This site, on the KH-like domain of GTPase Der from Lactobacillus delbrueckii subsp. bulgaricus, mixes oily side chains with positive charges and exposed backbone. A binder must cover the former while compensating polar groups for the water it displaces.

Target: QRIQSSVLNDLLLEASRLVPAPMVKGKRLRVYYMTQVKTNPPTFVVFCNDPELMHFSYQRFLINQLRENFDFTGTPIKILPRKRK

Starting antibody Fv: VH: QVQLVQSGAEVKKPGSSVKVSCKASGYTFTDYNIHWVRQAPGQGLEWMGIIETYSGTTYYNQRFKGRVTITADESTSTAYMELSSLRSEDTAVYYCARNMLDTIALDYWGQGTLVTVSS VL: DIVMTQTPLSLSVTPGQPASISCRSSQSDKYLKPLAEYHWYLQKPGQSPQLLIYKVSNRASGVPDRFSGSGSGTDFTLKISRVEAEDVGVYYCMQDFLSTVTFGQGTKLEIK

The two are predicted to dock like this:
Amino acid sequence: QRIQSSVLNDLLLEASRLVPAPMVKGKRLRVYYMTQVKTNPPTFVVFCNDPELMHFSYQRFLINQLRENFDFTGTPIKILPRKRK
Amino acid sequence: QVQLVQSGAEVKKPGSSVKVSCKASGYTFTDYNIHWVRQAPGQGLEWMGIIETYSGTTYYNQRFKGRVTITADESTSTAYMELSSLRSEDTAVYYCARNMLDTIALDYWGQGTLVTVSS
Amino acid sequence: DIVMTQTPLSLSVTPGQPASISCRSSQSDKYLKPLAEYHWYLQKPGQSPQLLIYKVSNRASGVPDRFSGSGSGTDFTLKISRVEAEDVGVYYCMQDFLSTVTFGQGTKLEIK
């Protein structure tokens, strides 16, 4: 299944309202947008200010939001943080 | 059937390093992340870190302050944990464990590897 | 640093009787609650740990229904409705939060 980036970014906006990105070592993760780059396994690039701030609990939260809105039952979902220039 | 088979017991001197292997089978290795957890004799469980097998990204328990390095080799479906600058208090059983898909819970564990650091 | 506190640390139970183990997390930030999850493991004598309960109340595959988990906020409970001899071992709660995993100190369950 391939999901359009506009749909993913509506989801990302709603997810950010539910749980604000926490501060890690005095720096706050800023997530800018998400796009799907692969379907097997479903793989999503998340553009952010600093990939080192993407802690695994926030990745799990994003994966759960994807699973609540799309049928990925029993399918691994991959999140790849990338720095936005 | 999912299996995590670890390398054998080791005896090490203080100041040296140890590298423990964890070979996974029965599932697609890059679909699931791998944790390392240790247990000193008579003590509880202590989390050491995790590797995301798809990306190579790692997260570590700060208590080890760069002494631990976790790696993975997709071609052999094997994760590794290396602990450097060994001390007598590093004597423990070291476990690898597989992370479930939907949560950070450890559904399959290796048999454990005893590392003894003789002072 | 998160601390997971288990009570009791040791429990001696007559077969067929119930047992209850509590776990409390020092993490209290209500706005970050969705970034924390809680799980339970059993380590039988001489064995590796095994997952019992994930996400507070979900039994792992193959875990008998006499095991149940509950809780909210920072307080969580594992219950065994009728203890059997095979339940002997050390029970650990575990929290994952941000990029850290923390285990409780363990509760040893023995048969009287």

Numbering is sequential along each chain. Binder residues are marked heavy or light; unmarked residues are the target's. All structures and binding effects here are computed predictions, not laboratory measurements.

Initially, heavy Trp47, Ile50, Tyr59 and Ile104 surround Phe56, light Glu37 and Asp96 pair with Arg60, and heavy Asp102 pairs with Arg67. Each candidate modifies the incumbent, the best design so far.

## Candidate 1

With heavy I104V and light S99D/T100S, would predicted binding strengthen? No, it would weaken sharply.

All three original residues lie against Phe56, light Thr100 only marginally. The candidate has no reliable pose, so contacts cannot identify the cause.

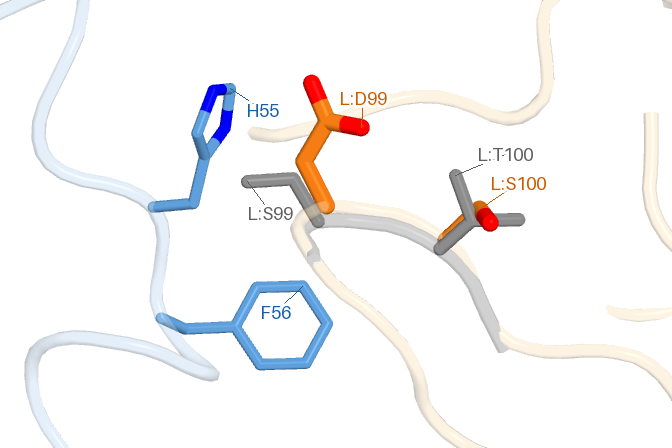
Light S99D/T100S near His55 and Phe56, with old side chains gray, new ones orange and target residues blue. Each close-up shows one of several predicted models, with close polar atoms joined by dashes; only those that persist from model to model count as bonds in the text.

## Candidate 2

Heavy E52Q with light S99D: gain, loss, or wash? A predicted gain, and both carry forward.

Heavy Glu52 only grazes Gln59, whereas glutamine, whose amide can donate as well as accept, hydrogen-bonds to it. Light residue 99 shifts from Phe56 to His55, and heavy Asp31 trades a hydrogen bond to Lys78 for a salt bridge. Neither mutation can claim sole credit.

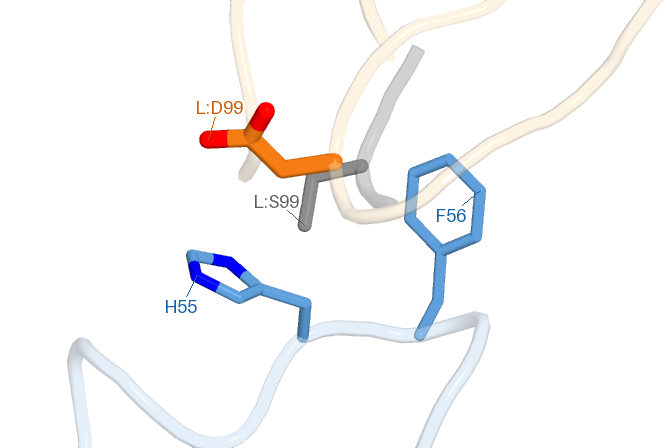
Light S99D beside His55 and Phe56.

## Candidate 3

Does heavy I104V with light L35Y give the target a stronger partner than the incumbent? No, a weaker one is predicted.

Heavy Val104 still meets Phe56. Light Tyr35 adds a hydrogen bond to the Pro20 backbone but gives up leucine's contact with Phe61. The Arg67 salt bridge also disappears, and these losses may outweigh the new bond.

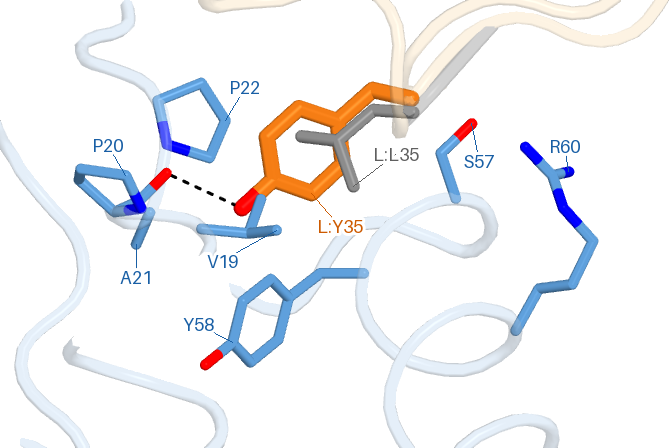
Light L35Y among Val19, Pro20, Pro22 and Tyr58.

## Candidate 4

Would light E37Y/T100W tighten modelled binding? No, it would become far weaker.

An acid paired with Arg60 goes, and a bulky ring replaces a small residue bordering Phe56. Either could be disruptive, but no trustworthy pose emerges to distinguish them.

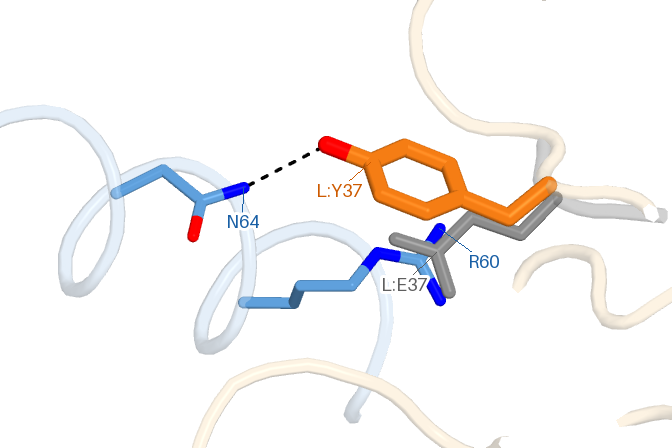
Light E37Y near Arg60 and Asn64.

## Candidate 5

Is heavy I104Y with light E37Y a gain, loss, or wash? A computed loss.

Heavy Tyr104 keeps the Phe56 contact. Light Tyr37 rests against Arg60 and hydrogen-bonds to Asn64, but cannot reproduce glutamate's salt bridge. The Lys78 bridge goes too, so reduced charge pairing may contribute.

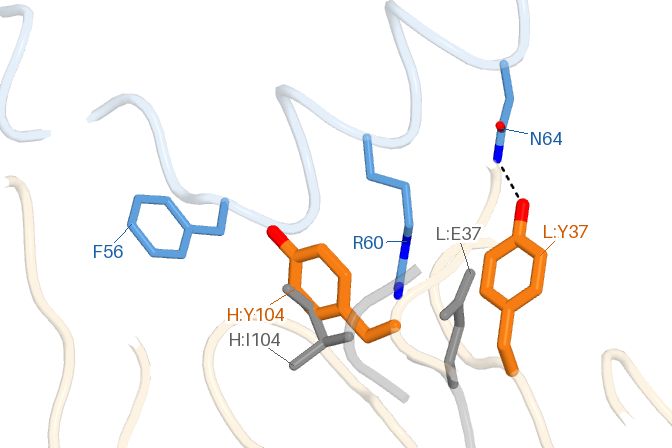
Light E37Y and heavy I104Y with Phe56, Arg60 and Asn64.

## Candidate 6

Does light A36D/F97N/T100F make a stronger partner? No, a weaker one in the prediction.

Light residues 36 and 97 lose their faint contacts with Arg60 and Ser57, while light Phe100 merely brushes His55 and Phe56. The cost may be indirect, since the Lys78 and Arg67 salt bridges both break.

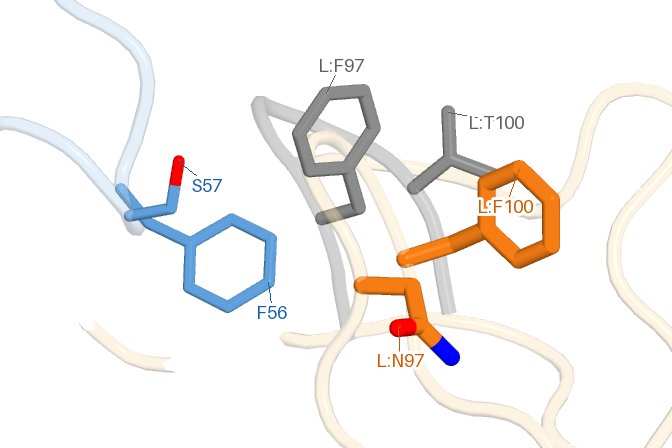
Light F97N/T100F near Phe56 and Ser57.

## Candidate 7

If the binder carried light L98Q/V101Q, would binding strengthen? No, it is expected to stay about the same.

Light Gln98 keeps His55 but loses Pro22 and the hydrogen bonds to Ser57, and light residue 101 stops grazing Phe56. New heavy-chain packing against Phe56 and Arg60 may compensate.

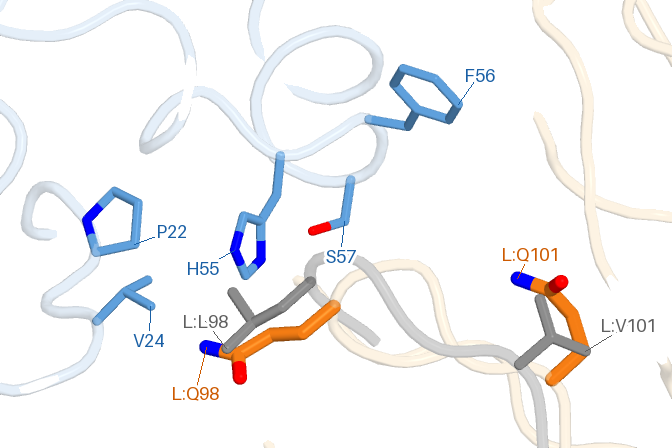
Light L98Q/V101Q with Pro22, His55, Phe56 and Ser57.

## Candidate 8

Light E37S/D99G: gain, loss, or wash? A predicted wash.

Serine abandons glutamate's bridge to Arg60, and glycine gives up the His55 packing. The binder shifts, bringing heavy Leu101 and Asp102 against the stretch from Thr73 to Thr75, which perhaps offsets the losses.

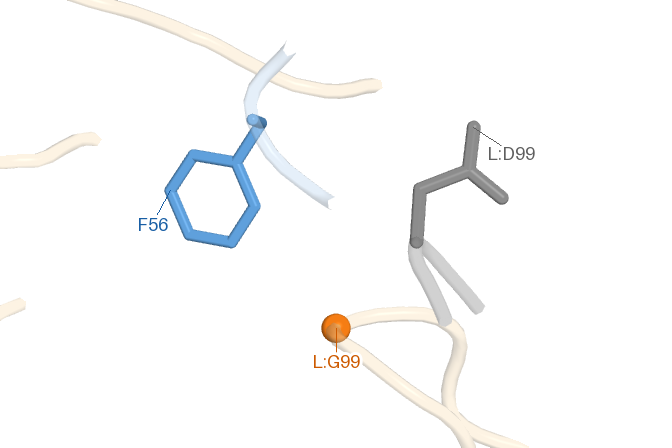
Light D99G near Phe56, with the old binder overlaid on the new pose.

## Candidate 9

Does light P34Y offer the target a stronger partner? Yes, a far stronger one is predicted, and it becomes the incumbent.

Proline touches only Val19, while tyrosine spans Leu18, Val19 and Phe61. Light Tyr31 also settles against Val19, although light Leu35 leaves Phe61. This lone mutation probably works by covering more of the hydrophobic patch with a broad ring.

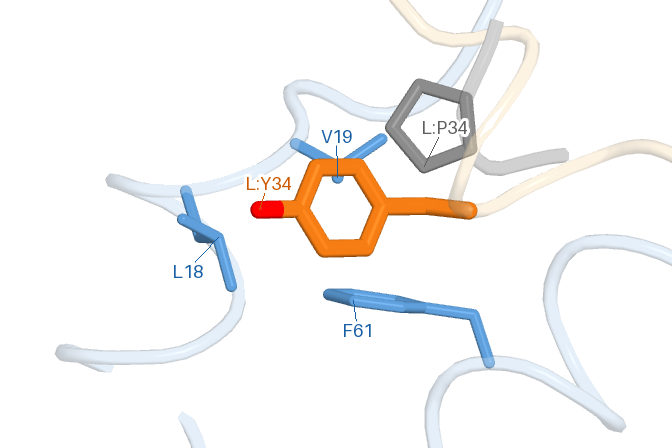
Light P34Y beside Leu18, Val19 and Phe61.

## Candidate 10

Would heavy T30D/T57R strengthen computed binding? Yes, slightly, and both are kept.

Heavy residue 30 skims Lys78 before and after. Heavy Thr57 has no lasting contact, but the longer arginine donates hydrogen bonds to the Pro51 and Met54 backbones. That may help, though the mutations are not separated here.

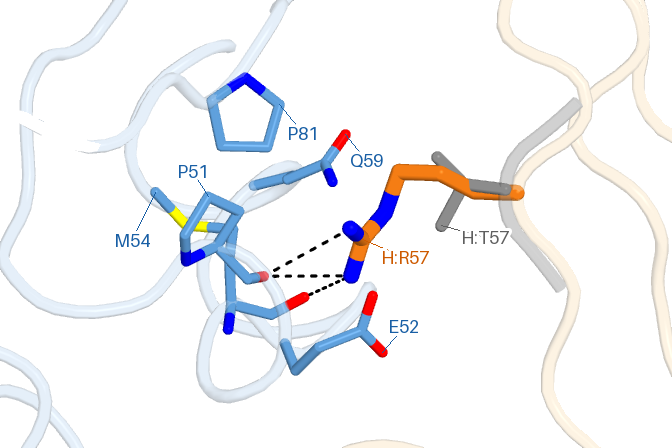
Heavy T57R near Pro51, Glu52 and Met54.

## Candidate 11

Is heavy I104T a gain, loss, or wash? A wash, as modelled.

Threonine, branched like isoleucine, still meets Phe56, although heavy Ile50 and light Asp99 lose that ring. The position apparently tolerates a smaller, more polar residue.

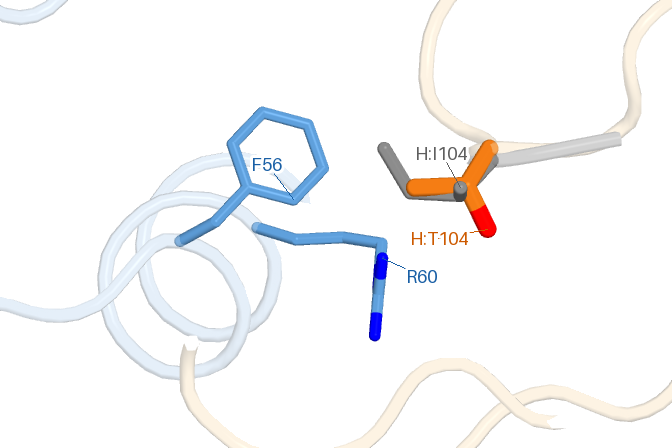
Heavy I104T with Phe56 and Arg60.

## Candidate 12

Does heavy T103N with light K30L yield a stronger partner? No, an equivalent one is predicted.

Heavy residue 103 still just brushes Arg60, and light residue 30 stays unengaged. The Lys78 and Arg67 bridges vanish, perhaps balanced by new packing on Thr75 and Pro22.

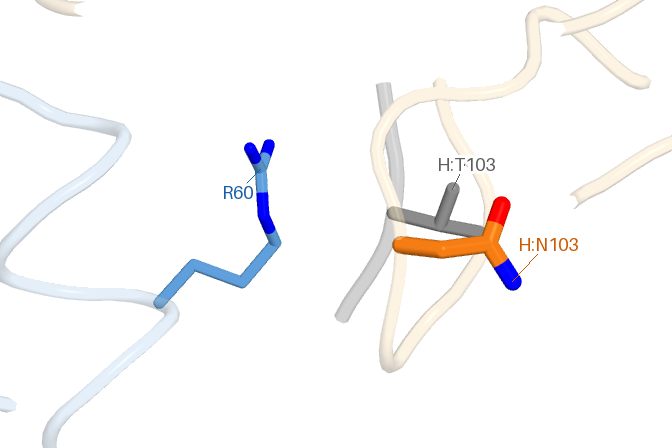
Heavy T103N beside Arg60.

## Candidate 13

With heavy R57T, would predicted binding strengthen? No, it would hardly change, so arginine stays.

Restoring threonine removes the hydrogen bonds to the Pro51 and Met54 backbones. They seem worth little here, possibly because water serves those groups nearly as well.

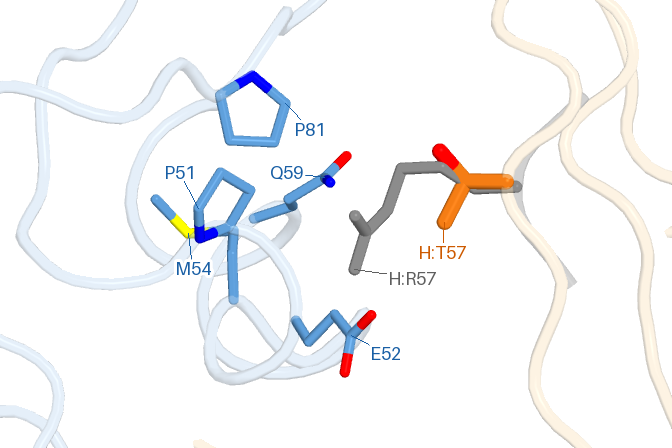
Heavy R57T near Pro51, Glu52 and Met54.

## Candidate 14

Light E37D/D96Y: gain, loss, or wash? A predicted loss.

Light Asp37, one carbon shorter than glutamate, no longer holds Arg60. Light Tyr96 exchanges a salt bridge and Phe56 packing for glancing contacts. Depriving Arg60 of both acids is a likely cause.

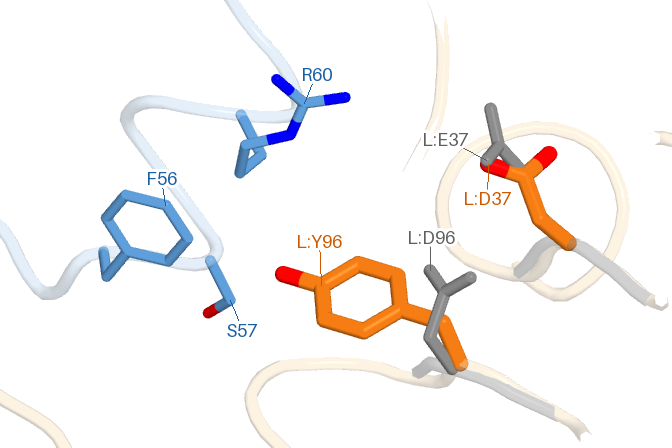
Light E37D/D96Y near Phe56, Ser57 and Arg60, with the old binder overlaid on the new pose.

## Candidate 15

Does light E37W/L98F make a stronger partner? No, a much weaker one is computed.

Tryptophan lies against Arg60 without pairing its charge. Light Phe98 retains His55 but loses Pro22 and the backbone-to-backbone bonds with Phe56 and Ser57. Together the rings seem to spoil a close polar fit.

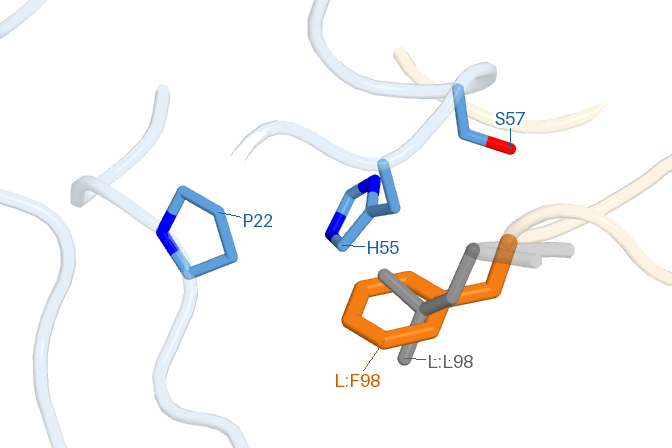
Light L98F with Pro22, His55 and Ser57.

## Candidate 16

Would heavy M100P/T103N with light L32N strengthen predicted binding? Yes, and all three carry forward.

Their own contacts do not explain this: heavy residue 103 still grazes Arg60, and the others make no steady contact. Elsewhere, heavy Arg57 gains Pro51 packing and a salt bridge to the target's Glu52. Proline might restrain its loop usefully, but that is conjecture.

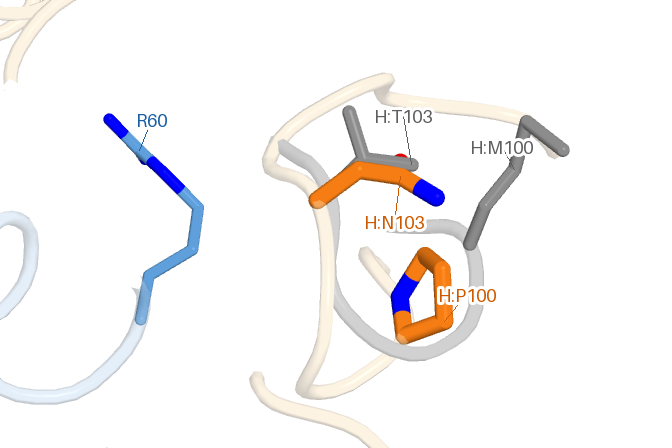
Heavy M100P/T103N near Arg60.

## Candidate 17

Heavy D31E/S55F/I104A: gain, loss, or wash? A modelled loss.

Heavy Glu31 keeps Pro76 but cedes the Lys78 bridge to heavy Asp30. Heavy Phe55 covers Leu80 and Pro81, where serine only skims Leu80. However, heavy Ala104 leaves Phe56 and the bridge to the target's Glu52 breaks, which may cost more.

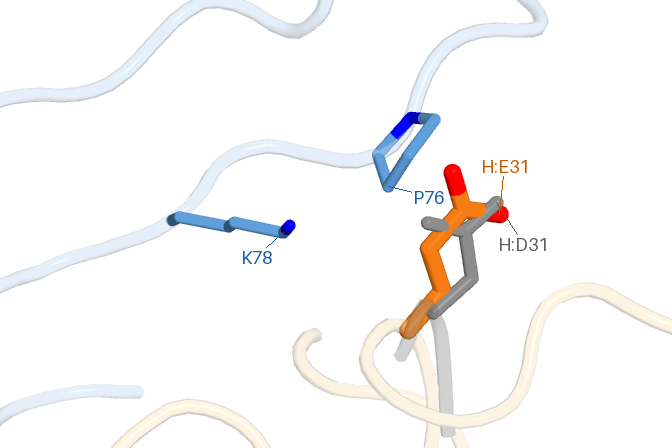
Heavy D31E beside Pro76 and Lys78.

## What the predictions favor

Candidate 16 is the best overall, with a confidently modelled interface and far better predicted binding than the start. It carries heavy T30D/E52Q/T57R/M100P/T103N and light L32N/P34Y/S99D.

Sequence: VH: QVQLVQSGAEVKKPGSSVKVSCKASGYTFDDYNIHWVRQAPGQGLEWMGIIQTYSGRTYYNQRFKGRVTITADESTSTAYMELSSLRSEDTAVYYCARNPLDNIALDYWGQGTLVTVSS VL: DIVMTQTPLSLSVTPGQPASISCRSSQSDKYNKYLAEYHWYLQKPGQSPQLLIYKVSNRASGVPDRFSGSGSGTDFTLKISRVEAEDVGVYYCMQDFLDTVTFGQGTKLEIK

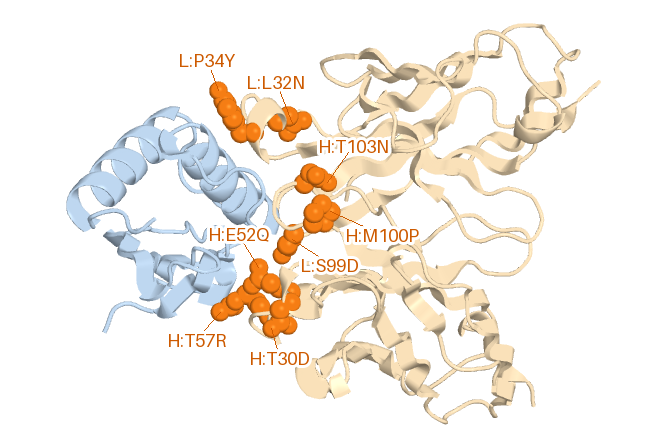
The final complex, target pale blue and binder pale orange, with side chains that differ from the start as orange spheres.

The predictions most clearly favor tyrosine at light 34, covering Leu18, Val19 and Phe61. They also favor enclosing Phe56 with nonpolar surface from heavy Ile50, Tyr59 and Ile104, though threonine can replace the last.

Around these patches, the preferred design matches target bases with acids: light Glu37 and Asp96 for Arg60, heavy Asp102 for Arg67, and heavy Asp31 for Lys78. The latter two pairings can sometimes be traded for packing. An amide at heavy 52 suits Gln59, and light Leu98 packs on Pro22 and His55 while pairing backbones with Phe56 and Ser57.

The predictions argue against aromatic replacements for the acids facing Arg60, and against large rings at light 100. Every such candidate fares worse, although each carries other mutations too. Added bulk is best supported where it meets the hydrophobic patch and leaves the charge pairs intact.